# Mutating an antibody Fv against a Bacteroidota AP2/ERF domain-containing protein

Target sequence: MEKKGRPATKPPTLKEGFYLEVRSKGSSTGVKIRRDTKAEMEFAVRQYEKSKTVTYLGEVKAGRWVDGKNAGKKT

Starting Fv, each chain numbered sequentially: VH: EVQLVESGGGLVQPGGSLRLSCAASGYTYTIFRDHWVRQAPGKGLEWIGGILMPFGFPIFSPKFKGRFTISADTSKNTAYLQMNSLRAEDTAVYYCARRDLSEKKIYWGQGTLVTVSS VL: DIQMTQSPSSLSASVGDRVTITCRASSSDDDSLVHWYQQKPGKAPKLLIYSVSNLQSGVPSRFSGSRSGTDFTLTISSLQPEDFATYYCQQEDFPQSPWTFGQGTKVEIK

A model of the two together, with the target as the first chain:
Amino acid sequence: MEKKGRPATKPPTLKEGFYLEVRSKGSSTGVKIRRDTKAEMEFAVRQYEKSKTVTYLGEVKAGRWVDGKNAGKKT
Amino acid sequence: EVQLVESGGGLVQPGGSLRLSCAASGYTYTIFRDHWVRQAPGKGLEWIGGILMPFGFPIFSPKFKGRFTISADTSKNTAYLQMNSLRAEDTAVYYCARRDLSEKKIYWGQGTLVTVSS
Amino acid sequence: DIQMTQSPSSLSASVGDRVTITCRASSSDDDSLVHWYQQKPGKAPKLLIYSVSNLQSGVPSRFSGSRSGTDFTLTISSLQPEDFATYYCQQEDFPQSPWTFGQGTKVEIK
Repeated sequence: MEKKGRPATKPPTLKEGFYLEVRSKGSSTGVKIRRDTKAEMEFAVRQYEKSKTVTYLGEVKAGRWVDGKNAGKKT
Repeated sequence: EVQLVESGGGLVQPGGSLRLSCAASGYTYTIFRDHWVRQAPGKGLEWIGGILMPFGFPIFSPKFKGRFTISADTSKNTAYLQMNSLRAEDTAVYYCARRDLSEKKIYWGQGTLVTVSS
Repeated sequence: DIQMTQSPSSLSASVGDRVTITCRASSSDDDSLVHWYQQKPGKAPKLLIYSVSNLQSGVPSRFSGSRSGTDFTLTISSLQPEDFATYYCQQEDFPQSPWTFGQGTKVEIK
């Protein structure tokens, strides 16, 4: 939780939310997609999973990954 | 080496309820769909519904909507099929199957028999 | 809404024969995912072919899959004794009708 009036902030930690990596067939790298809610993330998964490889990176809270592939890591 | 084991099948009277479990063991991917499929004696495969983990939103074949519900417990790596108002025609072997979305694999359990009879 | 009409419902064949099984989808698009399974009595379905033509790991190369329009085909190039089983097609079509199975084809020894 970030308080108002805080002195200069560090360069970005990831915004809180749910993260998915979407990768085209044959690609070694993908695009990171963020959504605010589980329902919006499920909708995104449905849109991409048919033609793309998807990897659930996790939910970000308070600068940390709380689940998913990145669980336990700092952002 | 993911293994799926269904349990909770058995004999139940018409109008009764039964909860089936699908426990997964071995390596588990972070995003997958768990599906329930049944097969009546001598009949084909019939899809009931599925649930997308870890988000927990189920989908159903229209035939089963209202009588059956699908849920899961991520901490136990287990999916559930709750069956209510059971009828004789619900007698079948019930399979679970896990569709992994990251590595695009499908795993099947060995099935659990549900018999609905007086 | 999607229906998979599988044919034939049964067939008799000899070891070494070429066997062809067809599923027709009532509706499909270029992204349709059709899978093929083998099932023996008392056993769970075993995935053979995924996404139309991809051979599942550990499945012999005599099995193949193909597509022409809404017609999907499983072929066994040279039938072996262990191939006598029932075969199912399945369409995976998100988000509206995730899984639809064909009625099955029983392959019997002649």

All structures and effects below were predicted by computation of the binding interface, not measured.

## Heavy R33D + light D93E

This mutant ranked far worse than the starting design, with no reliable pose. Heavy R33 (CDR-H1) had formed a salt bridge with target E49, despite lying near target R46, and light D93 (CDR-L3) one with target K50. Glutamate kept the light-chain charge, so an aspartate facing E49 seemed the likelier problem.

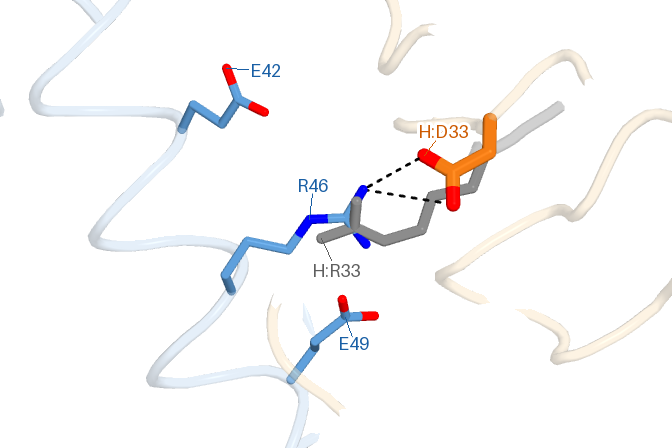
Heavy R33D near target E42, R46 and E49, with the old side chain gray, the new one orange and target residues blue. Only one of the repeated predictions is pictured each time, with dashes for its possible hydrogen bonds; a bond that most other predictions lack is treated as absent in the text.

## Heavy R33I + light D29N + D31S

The predicted loss was large, and the complex could not be modelled confidently. Isoleucine could not pair with target E49, while the CDR-L1 mutations removed two acids beside target K50. Losing complementary charges on both chains was a plausible cause.

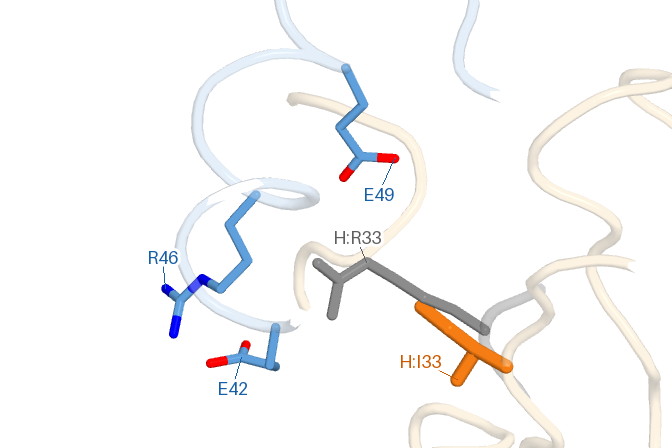
Heavy R33I near target E42, R46 and E49.

## Heavy T30V + F57L + L101D + light F94N

These mutations ranked far worse, leaving the placement uncertain. Heavy T30 had touched target G68, and heavy F57 (CDR-H2) had covered target K38, A39 and E42. Heavy L101 (CDR-H3) and light F94 had both rested against target E49, where a new acid may have been repelled.

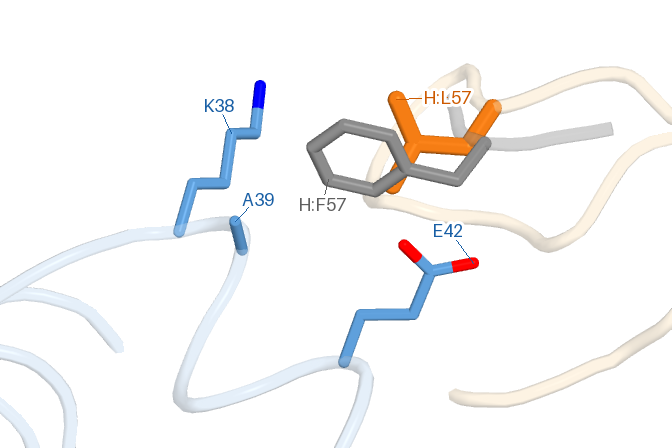
Heavy F57L with target K38, A39 and E42.

## Heavy F55L + light F94Y

The ranking was essentially unchanged, and the starting design remained the incumbent. Leucine at heavy 55 (CDR-H2) kept target K38, M41 and E42 but lost Y56, while light Y94 still lay against target E49. Both substitutions preserved bulky packing surfaces, which probably explained the tolerance.

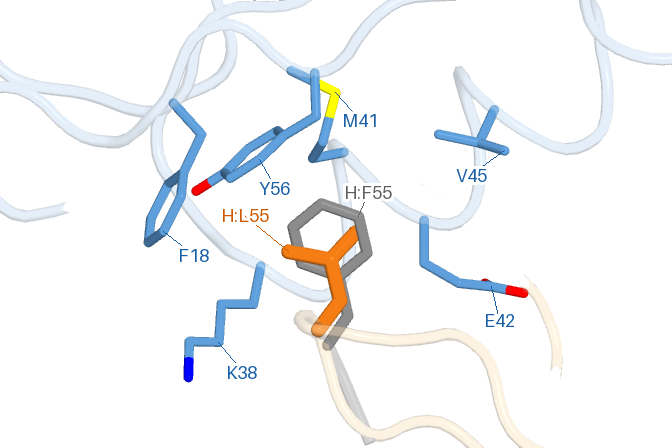
Heavy F55L with target K38, M41, E42 and Y56.

## Heavy R33I + F57Y + S102T + light F94I

A large predicted loss followed, without a dependable structure. Heavy S102 had hydrogen-bonded to the backbone of target V54, which threonine could in principle also do. The missing arginine for target E49 was again a suspect, though heavy 57 and light 94 also changed shape.

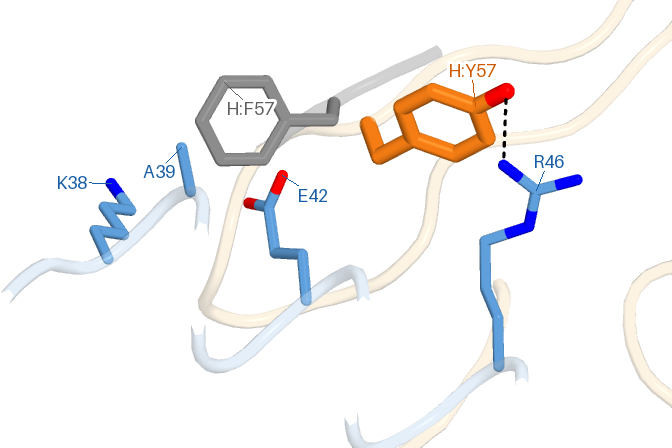
Heavy F57Y near target K38, A39, E42 and R46.

## Heavy F57I + light F94A

The pair ranked far worse and gave no trustworthy pose. It removed aromatic rings from two sites, target K38, A39 and E42 on the heavy side and target E49 on the light. Alanine in particular may have left too little packing surface.

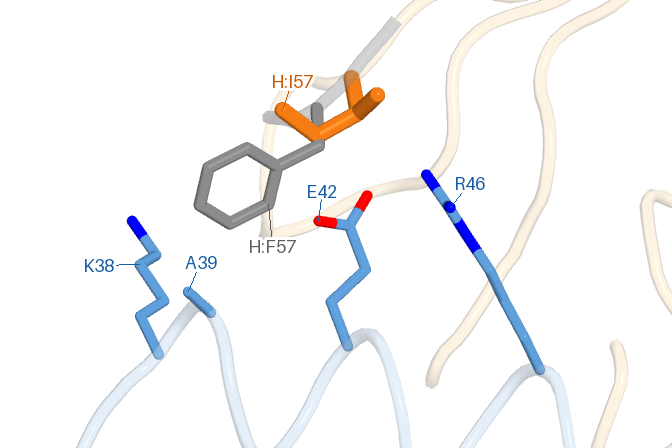
Heavy F57I near target K38, A39, E42 and R46.

## Heavy F55L + F57V + light L33T + D93N

This mutant showed a large predicted loss. Heavy L55 traded target K38 for F18, and heavy V57 reached only target E42. Light 33 and 93 both let go of target K50, and the salt bridge from light D29 vanished too, suggesting that the hold on this lysine mattered.

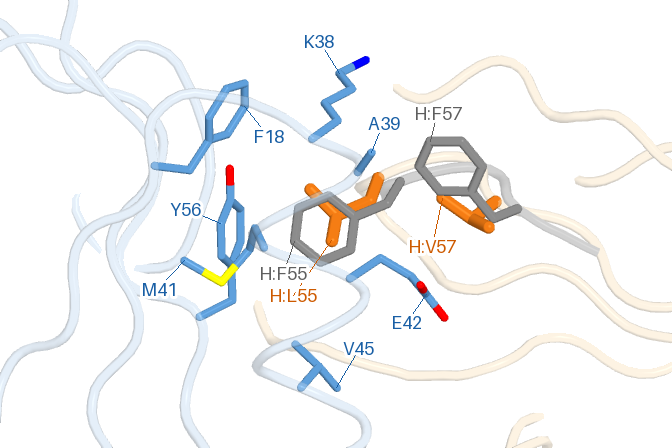
Heavy F55L + F57V with target F18, K38, M41, E42 and Y56.

## Heavy F57V + light Q96K

The mutant ranked better and became the incumbent. Valine kept target E42 but gave up K38 and A39, light 96 (CDR-L3) had no stable contact before or after, and heavy I31 newly met target V54. These contacts did not clearly explain the gain, but heavy 57 evidently needed no ring.

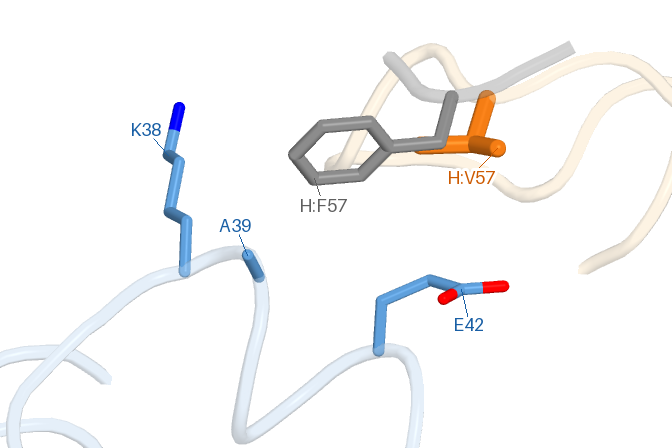
Heavy F57V with target K38, A39 and E42.

## Heavy K104R + light D93R + F94Q

Against the new incumbent, this ranked far worse. Heavy K104 (CDR-H3) had hydrogen-bonded to the backbone at target E49 and K52; arginine kept only K52. Light Q94 touched target E49 and K50, but light R93 lost the K50 salt bridge, possibly because the charges now repelled.

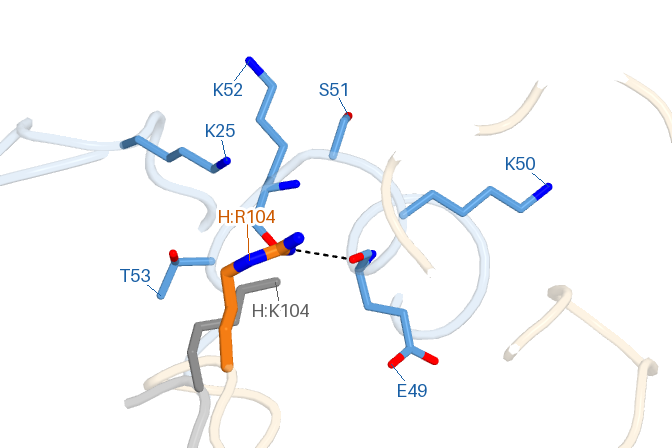
Heavy K104R with target E49, K50 and K52.

## Heavy R33L + K104R + light F94Y

The outcome was another large predicted loss, with the binding mode unresolved. Light F94Y had been tolerated earlier, which pointed toward the heavy chain. Leucine could not bridge to target E49, and arginine may have disturbed heavy 104's backbone hydrogen bonds.

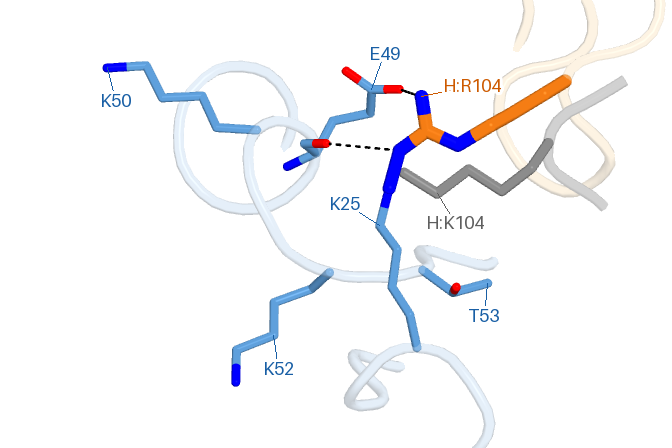
Heavy K104R near target E49, K50 and K52.

## Heavy Y29S + F55L + S102N

A predicted gain made this the incumbent. Heavy 29 stayed off the interface. Heavy L55 kept its packing and added a hydrogen bond from its backbone to target K38, while heavy N102 retained a bond to the target V54 backbone and also touched T53.

Heavy R33 gained a salt bridge with target E42, although light D93 lost its bridge to K50. The new heavy-chain contacts may have outweighed that loss, but no mutation could be credited alone.

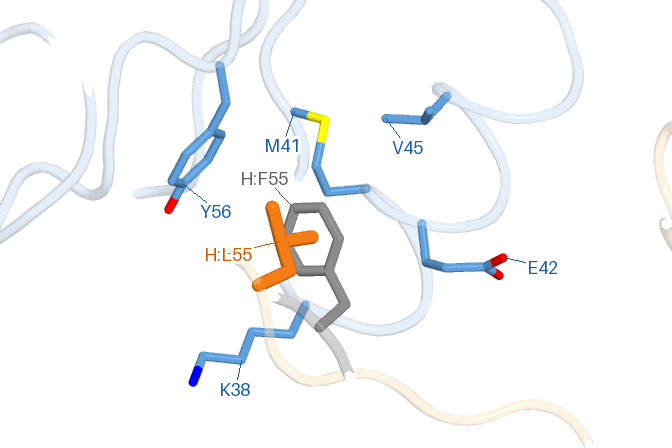
Heavy F55L with target K38, M41, E42 and Y56.

## Heavy L55R + V57E + L101Q

This combination ranked far worse, and no convincing complex emerged. Three hydrophobic side chains became charged or polar. Heavy 55 and 57 had lain along the helix at target K38 and E42, whose nonpolar stems probably suited packing better than added charges.

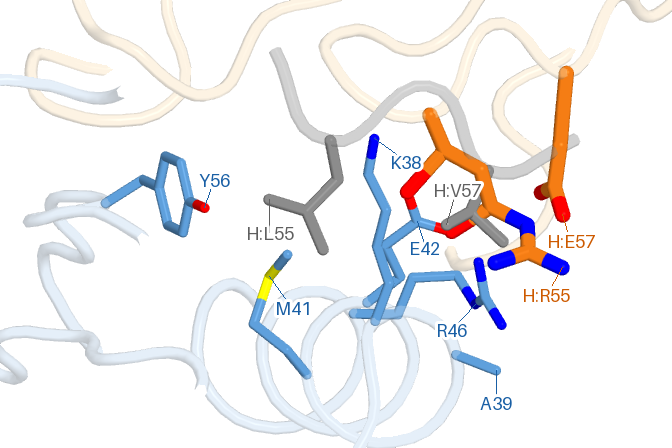
Heavy L55R + V57E near target K38, M41, E42 and Y56.

## Heavy L55Y + I59G

The predicted loss was large, with no settled pose. Tyrosine brought a hydroxyl toward target M41 and Y56, where leucine and phenylalanine had both fitted. Glycine erased heavy I59's slight contact with target E42 and R46 and may have loosened CDR-H2; either mutation could have been responsible.

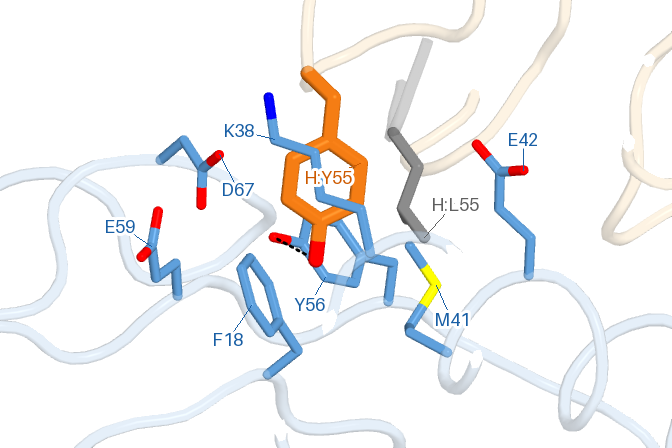
Heavy L55Y near target K38, M41, E42 and Y56.

## Heavy L101I + light P95L + K96R + S97A

This mutant ranked better and replaced the incumbent. Heavy I101 kept target E49 but lost V54. In CDR-L3, light L95 retained its backbone hydrogen bond to target R46 while losing proline's packing on F43 and R46. Light R96 only grazed that arginine, losing a hydrogen bond, and light A97 still lay against it.

The mutated residues thus gained no contacts. New salt bridges from heavy R99 and K104 to target E49 were the likelier source of the gain.

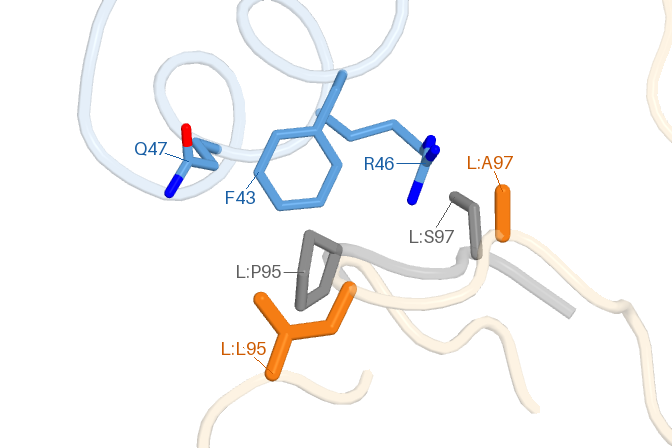
Light P95L + S97A with target F43, R46 and Q47.

## Heavy P54V + light D30S

The ranking held about level, so the incumbent stayed. Valine (CDR-H2) rested on target Y56 as proline had, and light S30 (CDR-L1) brushed target K50. Heavy I59 gained packing on target R46 while heavy L55 lost K38, changes that may have cancelled.

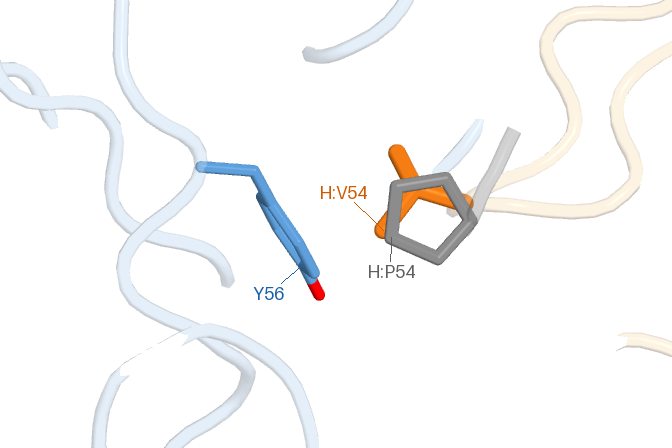
Heavy P54V with target Y56.

## The final design and the target's preferences

The best design carried heavy Y29S + F55L + F57V + L101I + S102N and light P95L + Q96R + S97A. It ranked far better than the start, with a confidently predicted interface.

Final sequences: VH: EVQLVESGGGLVQPGGSLRLSCAASGYTSTIFRDHWVRQAPGKGLEWIGGILMPLGVPIFSPKFKGRFTISADTSKNTAYLQMNSLRAEDTAVYYCARRDINEKKIYWGQGTLVTVSS VL: DIQMTQSPSSLSASVGDRVTITCRASSSDDDSLVHWYQQKPGKAPKLLIYSVSNLQSGVPSRFSGSRSGTDFTLTISSLQPEDFATYYCQQEDFLRAPWTFGQGTKVEIK

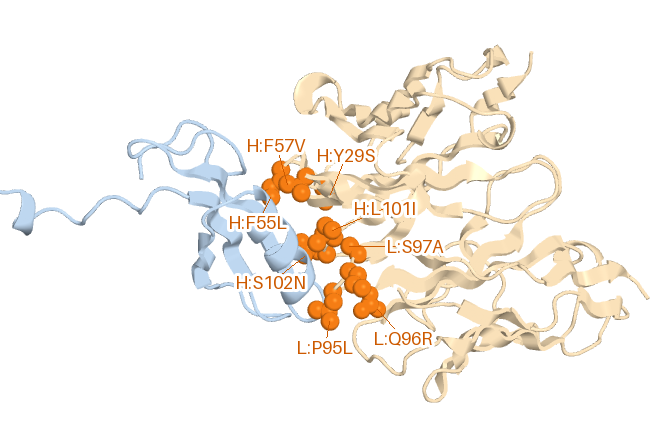
The final complex, with the target pale blue, the binder pale orange and side chains differing from the start as orange spheres.

The predictions favored positive charge around target E49, supplied by heavy R33, R99 and K104, with R33 also reaching target E42. They favored hydrophobic side chains at heavy 31, 52, 54, 55 and 57 against target K38, M41, E42, V45, V54 and Y56, and an aliphatic residue at heavy 101. Heavy 102 suited a hydrogen-bonding side chain for the target V54 backbone.

On the light chain, they favored acidic residues near target K50, finally paired by D31, an aromatic at 94, and backbone hydrogen bonding from 95 to target R46.

The changes to avoid were replacing heavy R33 or K104, making heavy 55, 57 or 101 polar, stripping the acids near target K50, and removing the light 94 ring. Each appeared only alongside other mutations, so these cautions remained inferences.